Tuning an antibody Fv against an actinomycete ferredoxin

The target is a ferredoxin from Actinomycetes, possibly just one domain of the protein, and the binder is an antibody Fv.

Target sequence: MRPHVDPTRCRGYGVCHEIADRHFATDDWGLAWATNGPSYSADRTAVDAAIAACPFDAIRWIDTADQDRNRSD

Starting design: VH: EVQLVESGGGLVQPKGSLKLSCAASGFTFSSYAMNWVRQAPGKGLEWVARILKKSNSYATYYADSVKDRFTISRDDSQSMLYLQMNNLKTEDTAMYYCVRRPLIYVNGQYVYYLDYWGQGTLVTVSA VL: DIQMTQSTSSLSASLGDRVTISCRASQDIYDFLNWYQQKPDGTVKVLIYYTSNLQSGVPSRFSGSGSGTDYSLTISNLEQEDIATYFCQQSMNVRETFGGGTKLEIK

Modelled complex:
């Protein structure tokens, strides 16, 4: 299971990076993506907090198999 | 009790450099993201740059008008915010404000706003 | 970038009046809208955050409202110390932008 940021929902709010910086990065506009580091599972509490904090519901947990199929949403 | 005091403004020629400082007191400086905001004479407010906390790896953001010319930095041990300004242009003439940017939880939503502002330091870029 | 427009750049009103200052965003900003007051001496303070939340220490005659792209700041019972320029600011994304400001003067 890995976090995923839906690019069609993200508006560049940046709160996910400020809450869970080891798991999310942003570009110069604040548009976010998940950093797939080896320690992301150890920080499930931080990722769940970032999911709850996103006002645009842009973040979800996805199955690794679903990610490989380029599942969106 | 929260105080932000800018310094380092002055008169500089185009293509010159200047480094602004902001001394913070009355709060735990390391717990806050910080901004520079500027105001050209007779004009409105323009966000310039932001630096996040250590827990965010000090991530930085810049307005397009200053990107690659300005560098924001901080020294948490001295409670200091900095703005290194290189390759200055006449358009950079402005009052520069040091501004604190909290993240708070209100009515079920995390929100950002700019709660404390310094008095500003004037930068004049003139041939 | 999200453009913030304050269509009225200057406004004159009498003591005791109710004044409304408008702010329009170029796209939906989902209530992430703040209001700031700049006094003639250059001092800036926050008045309202997240559309309608009054900052501690700000008089209750200030209020904010709006949604979507259209927001407003209302000052009831205008007082002499309210002479200032008022700026809206969106905080929906990291590239925060301000309106051009509305200068309020007392007749």
């Amino acid at each position: 299971m890995r976090p995923h940021v839906d690019p069609t929902r993200c508006r560049g709010y940046g709160v996910c990076h400020e809450i869970a910086d080891r798991h999310f990065a942003t570009d110069d506009w604040g548009l976010a993506w998940a950093t797939n580091g080896p320690s992301y599972s150890a920080d499930r509490t931080a990722v769940d907090a970032a999911i709850a904090a996103c006002p645009f519901d842009a973040i979800r947990w996805i199955d690794t198999a679903d990610q490989d199929r380029n599942r969106s949403d | 009790e929260v105080q932000l005091v800018e310094s380092g403004g002055g008169l500089v020629q185009p293509k010159g450099s200047l480094k602004l400082s902001c001394a913070a007191s009355g709060f735990t400086f390391s717990s806050y993201a910080m901004n520079w905001v500027r105001q050209a004479p007779g004009k409105g407010l323009e966000w310039v740059a932001r630096i996040l906390k250590k827990s965010n790896s000090y991530a930085t953001y810049y307005a397009d008008s200053v990107k690659d010319r300005f560098t924001i930095s901080r020294d948490d041990s001295q409670s200091m915010l900095y703005l290194q300004m290189n390759n200055l242009k006449t358009e950079d003439t402005a009052m520069y404000y040091c501004v604190r940017r909290p993240l708070i939880y209100v009515n079920g939503q995390y929100v950002y706003y700019l709660d404390y502002w310094g008095q500003g330091t004037l930068v004049t870029v003139s041939a | 970038d999200i453009q913030m427009t304050q269509s009225t750049s200057s406004l004159s009103a009498s003591l005791g009046d109710r004044v409304t200052i408008s702010c329009r965003a170029s796209q939906d900003i989902y209530d992430f809208l703040n209001w700031y007051q700049q006094k003639p001496d250059g001092t800036v303070k926050v008045l309202i955050y997240y559309t309608s939340n009054l900052q501690s220490g700000v008089p209750s005659r200030f209020s904010g409202s709006g949604s979507g792209t259209d927001y407003s700041l209302t000052i009831s019972n205008l007082e002499q110390e309210d002479i200032a320029t008022y700026f809206c600011q969106q905080s929906m994304n990291v590239r925060e932008t301000f309106g051009g400001g509305t200068k309020l003067e007392i007749k």

The site combines a loop running from Arg11 to Gly14, a helical stretch with Val15, Glu18 and Ile19, acidic loops around Asp21 and Asp28, and a patch formed by Ala53, Pro55 and Phe56. Binder residues always carry VH or VL here, and unlabelled residues are the target's. Numbering is sequential along each chain.

Every structure and binding verdict below is computed, not measured. Each candidate is built on and compared with the best design so far, which I call the template.

The first swap is VH S55H in CDR-H2, where the serine only grazes the target's Asp21. Predicted binding is on par with that of the template, which stays as it is. The histidine reaches toward Glu18, Ile19 and Asp21 but merely brushes them, so its extra size apparently buys nothing in this setting.

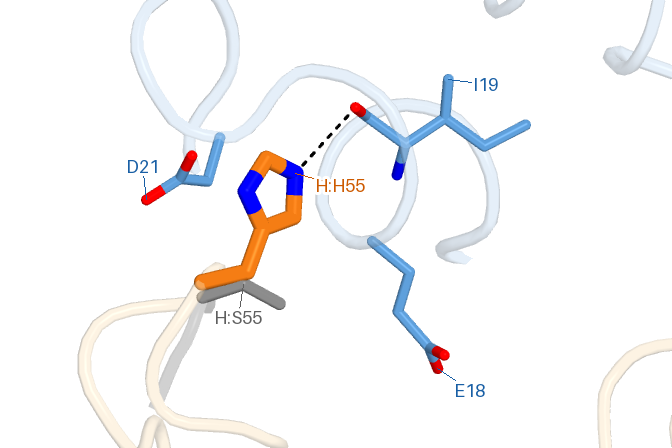
VH S55H near target Glu18, Ile19 and Asp21, with the old side chain gray, the new one orange and target residues blue. Only one of the repeated predictions is pictured each time, with dashes for its possible hydrogen bonds; only those that persist from model to model count as bonds in the text.

Next come VH S57R in CDR-H2 and VH Q109R in CDR-H3. The serine lightly touches Asp21, and the glutamine skims Tyr13, Ala53 and Pro55. Carrying both, the binder is predicted to attach more firmly, and this becomes the template. VH Arg57 forms a salt bridge with Asp21, while VH Arg109 rests against Pro55. Long side chains plausibly close gaps at both places, though the credit cannot be divided.

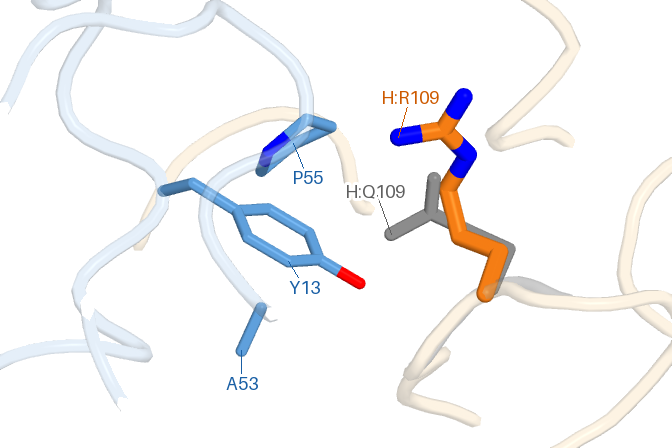
VH Q109R beside target Tyr13, Ala53 and Pro55.

VH R101Y in CDR-H3 is paired with VL F32Y in CDR-L1. The arginine makes a salt bridge with Glu18, and the phenylalanine lies against Tyr13 and Pro55. Modelled affinity decreases sharply, and the complex has no reliable predicted arrangement. Tyrosine cannot supply the lost positive charge, and an added hydroxyl might crowd the other contact, but either swap could be responsible.

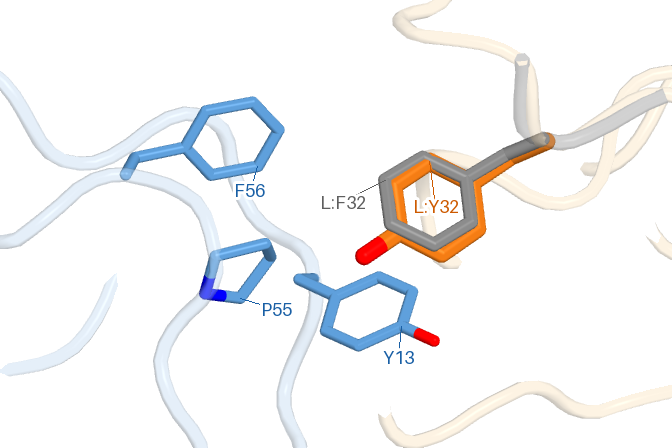
VL F32Y, overlaid on the template's pose, with target Tyr13, Pro55 and Phe56.

VH N56K replaces a CDR-H2 asparagine that sits against Glu18 and hydrogen-bonds to the backbone of both His17 and Glu18. Predicted binding is worse than the template's. The lysine keeps only the Glu18 contacts. Meanwhile VH Leu52 and VH Arg101 lose Glu18, and VH Leu103 loses Val15. A positive charge looks attractive near a glutamate, but the compact amide probably fits this backbone better and keeps its neighbours seated.

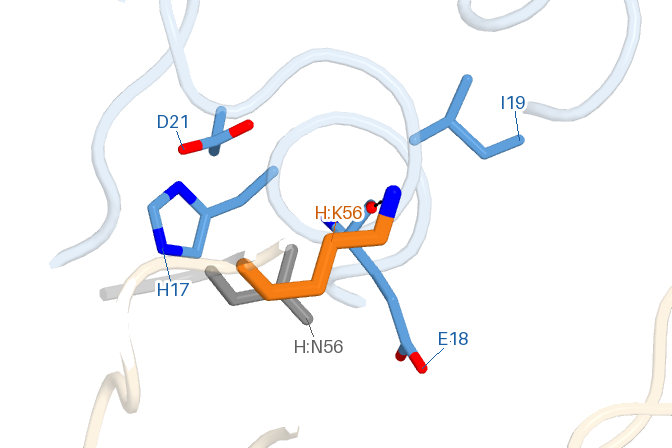
VH N56K with target His17, Glu18, Ile19 and Asp21.

VL N93S shortens a CDR-L3 residue that leans on the target's Gly12. The binder is expected to attach with about equal firmness, so the template is unchanged. The serine just skims Gly12 and Trp29, and the backbone hydrogen bond from VL Val94 to Gly12 disappears. Neither contact seems decisive here.

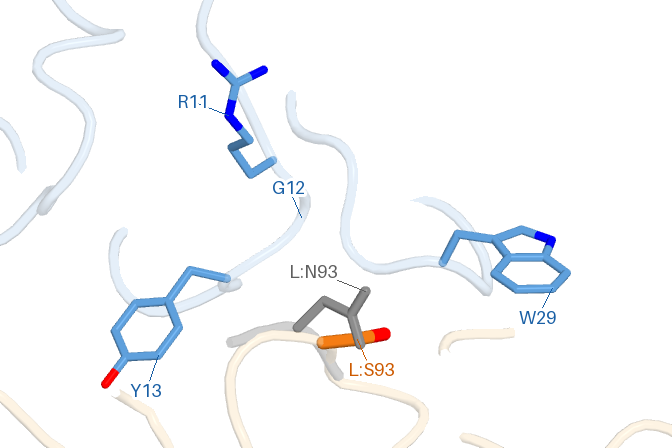
VL N93S near target Arg11, Gly12, Tyr13 and Trp29.

VH S55H now comes up on the template containing VH Arg57 and VH Arg109, with the serine still in marginal contact with Asp21. Computed affinity increases, and the swap is carried forward. This time the histidine hydrogen-bonds to the backbone of Glu18 and Ile19 and settles against Asp21. Perhaps the nearby VH Arg57 holds the loop where the ring can reach. A swap that is neutral in one background can matter in another.

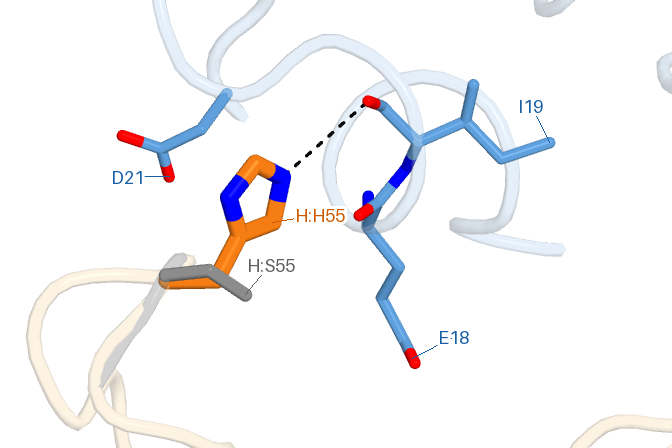
VH S55H with target Glu18, Ile19 and Asp21.

VH Y110R changes a CDR-H3 tyrosine that covers Ala53 and hydrogen-bonds to Tyr13 through its own backbone. Predicted binding is far worse than the template's, and the model cannot place the binder with confidence. A charged, flexible side chain is probably a poor match for this small nonpolar surface.

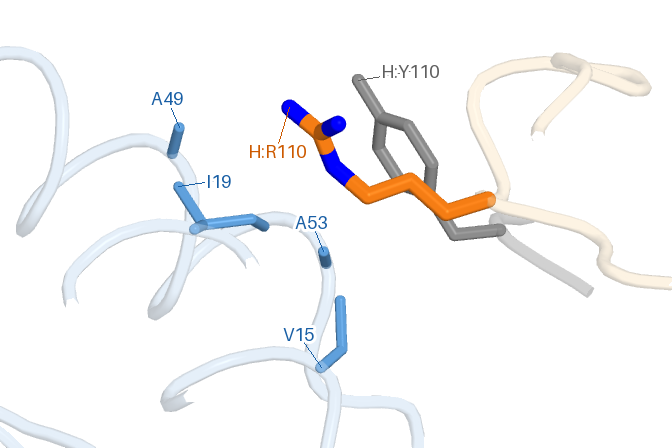
VH Y110R among target Val15, Ile19, Ala49 and Ala53.

VL S91R sits in CDR-L3, where the serine hardly reaches Tyr13. With it, the binder is predicted to hold on more firmly, making this the new template. The arginine hydrogen-bonds to the Tyr13 backbone, although VL Arg95 gives up a bond to the Asp28 backbone. The likely benefit is a hydrogen-bond donor long enough to reach a central part of the site.

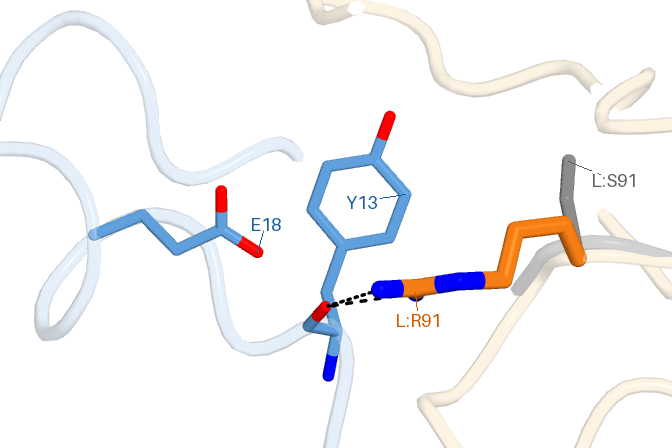
VL S91R with target Tyr13 and Glu18.

The next candidate combines VL Y30Q in CDR-L1 with VL R95Y in CDR-L3. The tyrosine hydrogen-bonds to Arg11 and lies against both Arg11 and Phe56, while the arginine rests on Trp29. Predicted affinity falls steeply, with no dependable binding pose. Disturbing the contacts with two target aromatics at once may be too much, but the individual effects are unknown.

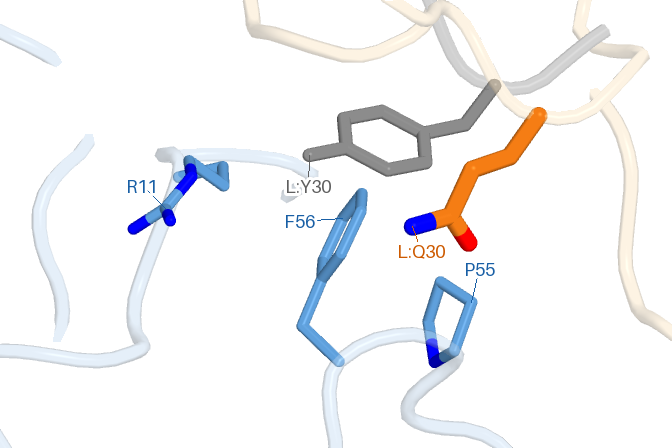
VL Y30Q near target Arg11, Pro55 and Phe56.

VL Y30D changes that same tyrosine alone, with its contacts to Arg11 and Phe56. Modelled binding is worse than the template's. The aspartate still meets Phe56 but loses Arg11, despite their opposite charges. It is probably too short, and it lacks the broad ring that spans both residues.

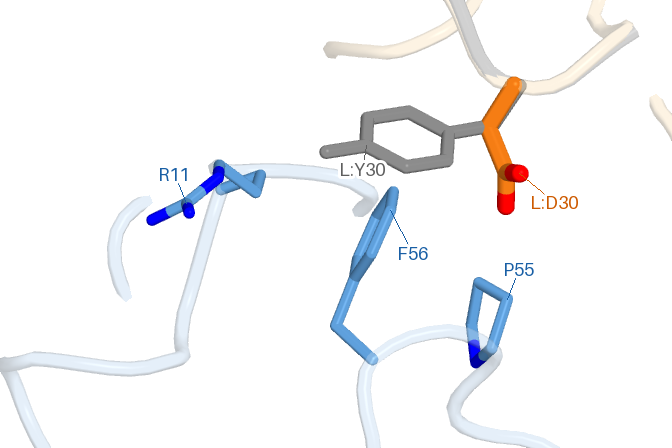
VL Y30D near target Arg11, Pro55 and Phe56.

VH N56F comes together with VH L103F. The asparagine bonds to the His17 and Glu18 backbone, and the CDR-H3 leucine touches Val15. The binder is expected to attach much less firmly. VH Phe56 contacts Glu18 and Asp21 without hydrogen bonds, and VH Phe103 contacts Val15 and Ile19. VH Arg57 loses its salt bridge and ends up near the like-charged Arg22, while VH Tyr112 loses Val15 and VL Tyr30 loses its bond to Arg11. The added bulk seems to shift the interface, though neither swap is isolated.

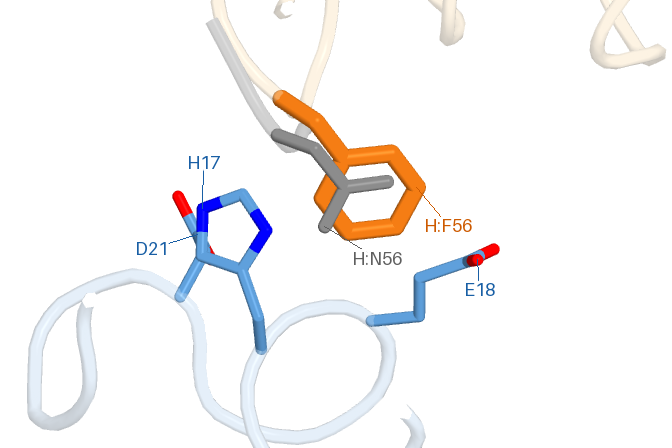
VH N56F with target His17, Glu18 and Asp21.

VH Y110G removes the ring that covers Ala53, at the position whose backbone bonds to Tyr13. Computed affinity decreases relative to the template. The glycine keeps that bond and adds a backbone-to-backbone one with Ala53, and VH Tyr105 picks up Ile19. These gains apparently cannot offset the lost nonpolar cover, and glycine may also loosen the loop.

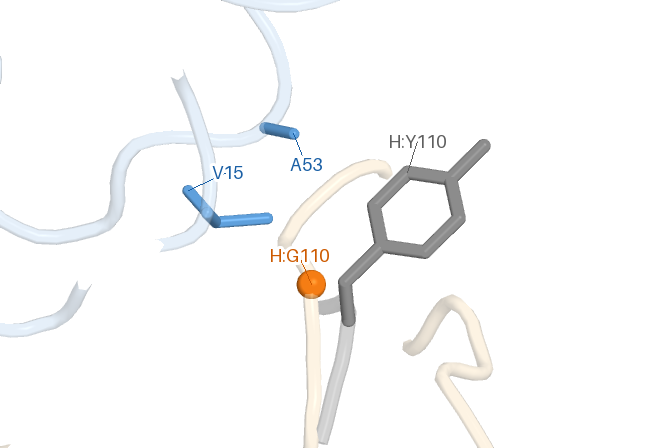
VH Y110G beside target Val15 and Ala53.

VH R101N replaces the arginine paired with Glu18. Predicted binding is weaker than the template's. The asparagine has no consistent contact with the target, and VH Leu52 also slips off Glu18. As with the earlier tyrosine, the charge is gone, which suggests that this salt bridge matters.

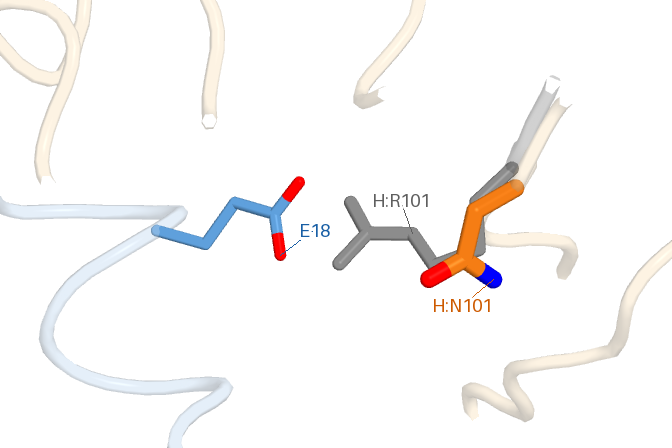
VH R101N and target Glu18.

VH Y112F takes the hydroxyl off a CDR-H3 tyrosine that nestles against Tyr13, Val15 and Glu18 and hydrogen-bonds to Glu18. The binder is predicted to attach about as firmly, and the template stays. The phenylalanine keeps all three packing partners, and VH Tyr110 gains contact with Val15. The ring seems to matter more than its hydrogen bond.

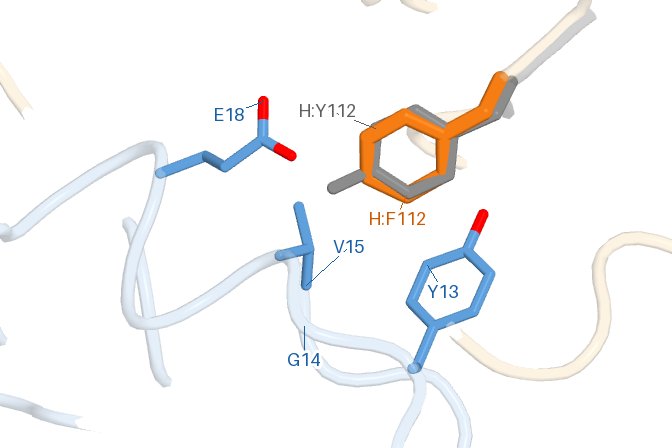
VH Y112F with target Tyr13, Gly14, Val15 and Glu18.

VH Y110F and VH Y112W then alter both tyrosines, the first lying on Ala53 and bonded to Tyr13, the second on Tyr13, Val15 and Glu18. Modelled affinity drops a long way. VH Phe110 keeps its contacts and adds Val15 and Ile19, while VH Trp112 keeps the packing but not the Glu18 hydrogen bond. That bond just looked dispensable, so the contacts do not explain the drop. Crowding by the larger ring is one guess.

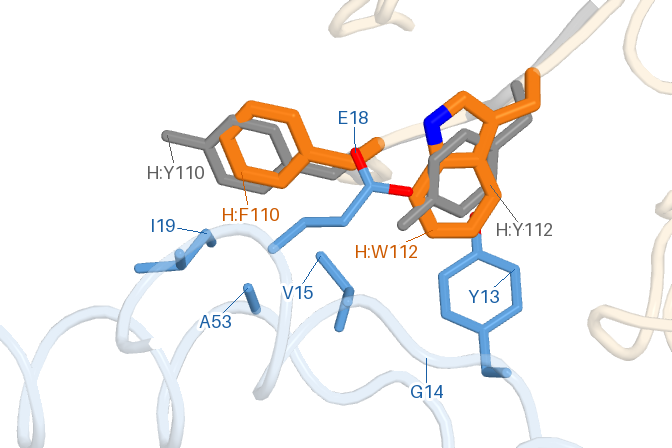
VH Y110F and VH Y112W with target Tyr13, Gly14, Val15, Glu18, Ile19 and Ala53.

VL R91Q swaps out the arginine that bonds to the Tyr13 backbone. Predicted binding is far worse than the template's. The glutamine, like the original serine, makes only glancing contact with Tyr13. Being polar is apparently not enough, and arginine's reach, perhaps with its charge, seems to be what counts.

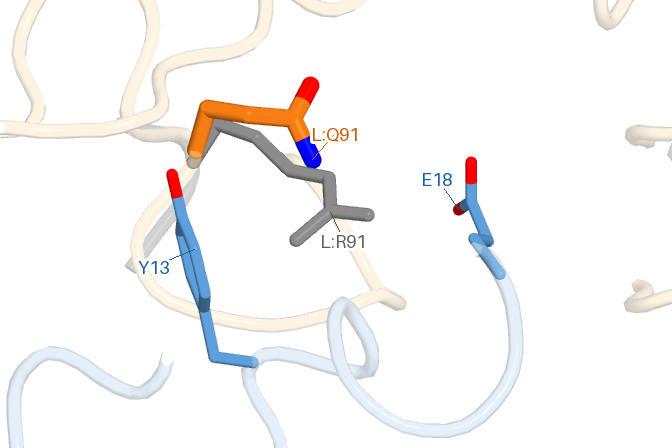
VL R91Q with target Tyr13 and Glu18.

VH Y110F appears alone, replacing the tyrosine that meets Ala53 and Tyr13. The binder is expected to hold with much the same firmness, leaving the template in place. Both contacts survive, so the hydroxyl looks optional. This also points to VH Trp112, alone or in combination, as the trouble in the earlier pair.

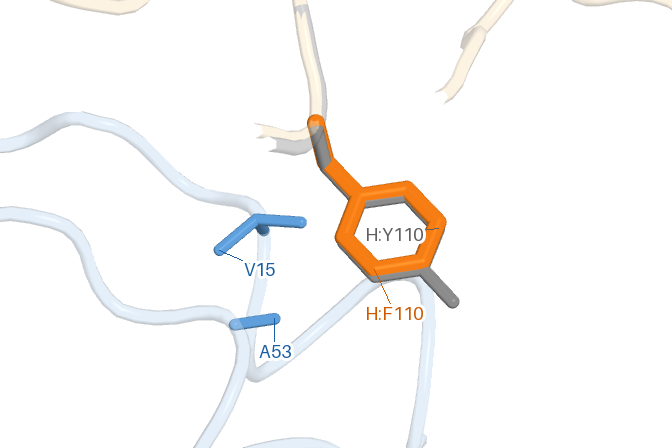
VH Y110F beside target Val15 and Ala53.

VH R109N is combined with VL M92Y in CDR-L3. The arginine rests on Pro55, and the methionine lies against Arg11 and Phe56. Computed affinity decreases greatly. VH Asn109 scarcely reaches Pro55, and although VL Tyr92 keeps both partners, VL Tyr30 loses Arg11 entirely. The new ring may displace that neighbour, but the shorter VH side chain could contribute too.

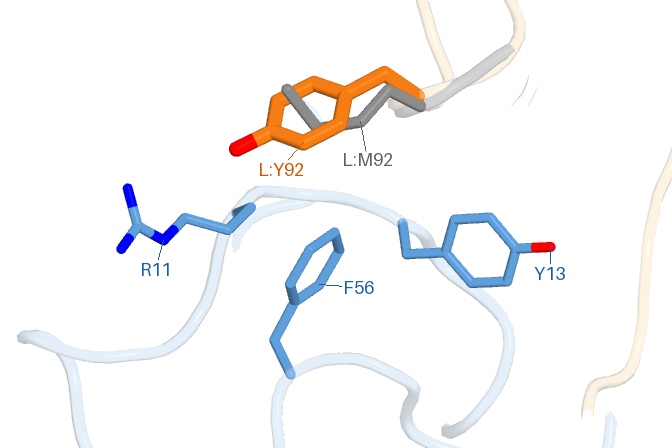
VL M92Y with target Arg11, Tyr13 and Phe56.

The best design overall carries VH S55H, VH S57R, VH Q109R and VL S91R. It is predicted to bind far better than the starting design, with moderate confidence in the modelled interface.

Final design: VH: EVQLVESGGGLVQPKGSLKLSCAASGFTFSSYAMNWVRQAPGKGLEWVARILKKHNRYATYYADSVKDRFTISRDDSQSMLYLQMNNLKTEDTAMYYCVRRPLIYVNGRYVYYLDYWGQGTLVTVSA VL: DIQMTQSTSSLSASLGDRVTISCRASQDIYDFLNWYQQKPDGTVKVLIYYTSNLQSGVPSRFSGSGSGTDYSLTISNLEQEDIATYFCQQRMNVRETFGGGTKLEIK

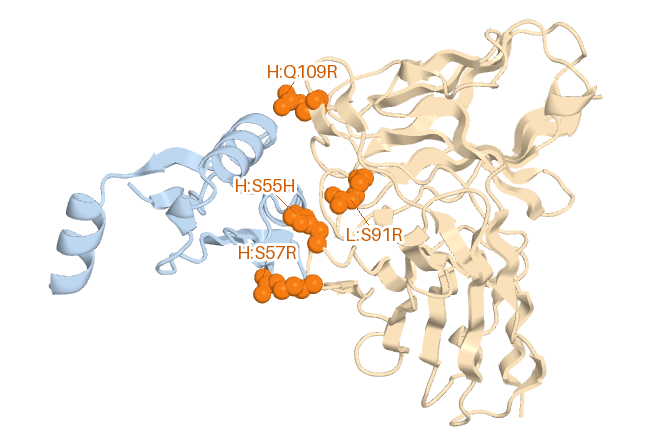
The final complex, with the target pale blue, the binder pale orange and side chains that differ from the start as orange spheres.

So what does this target want? The predictions favor positive charges that reach its acidic residues, with VH Arg101 at Glu18 and VH Arg57 at Asp21, alongside the unvaried framework pairing of VH Lys67 with Asp28. They also favor well-placed partners for its exposed backbone: VH Asn56 and VH His55 along His17 to Ile19, and VL Arg91 at Tyr13.

The nonpolar surfaces appear to want rings of the right size. Tyrosine or phenylalanine serves at VH 110 or VH 112, each tested singly, and VL Tyr30 spans Arg11 and Phe56. Long side chains at VH 109 and VL 92 complete the contact with Pro55 and Phe56, though the evidence there comes only from paired swaps. VL 93 tolerates serine.

The predictions argue against arginine or glycine at VH 110, shorter residues at VL 91, VL 30 and VH 101, and replacing VH Asn56. Be wary of extra bulk at VH 103, VH 112 and VL 92 as well. A complementary charge seems to help only where the side chain reaches its partner without unsettling the contacts around it.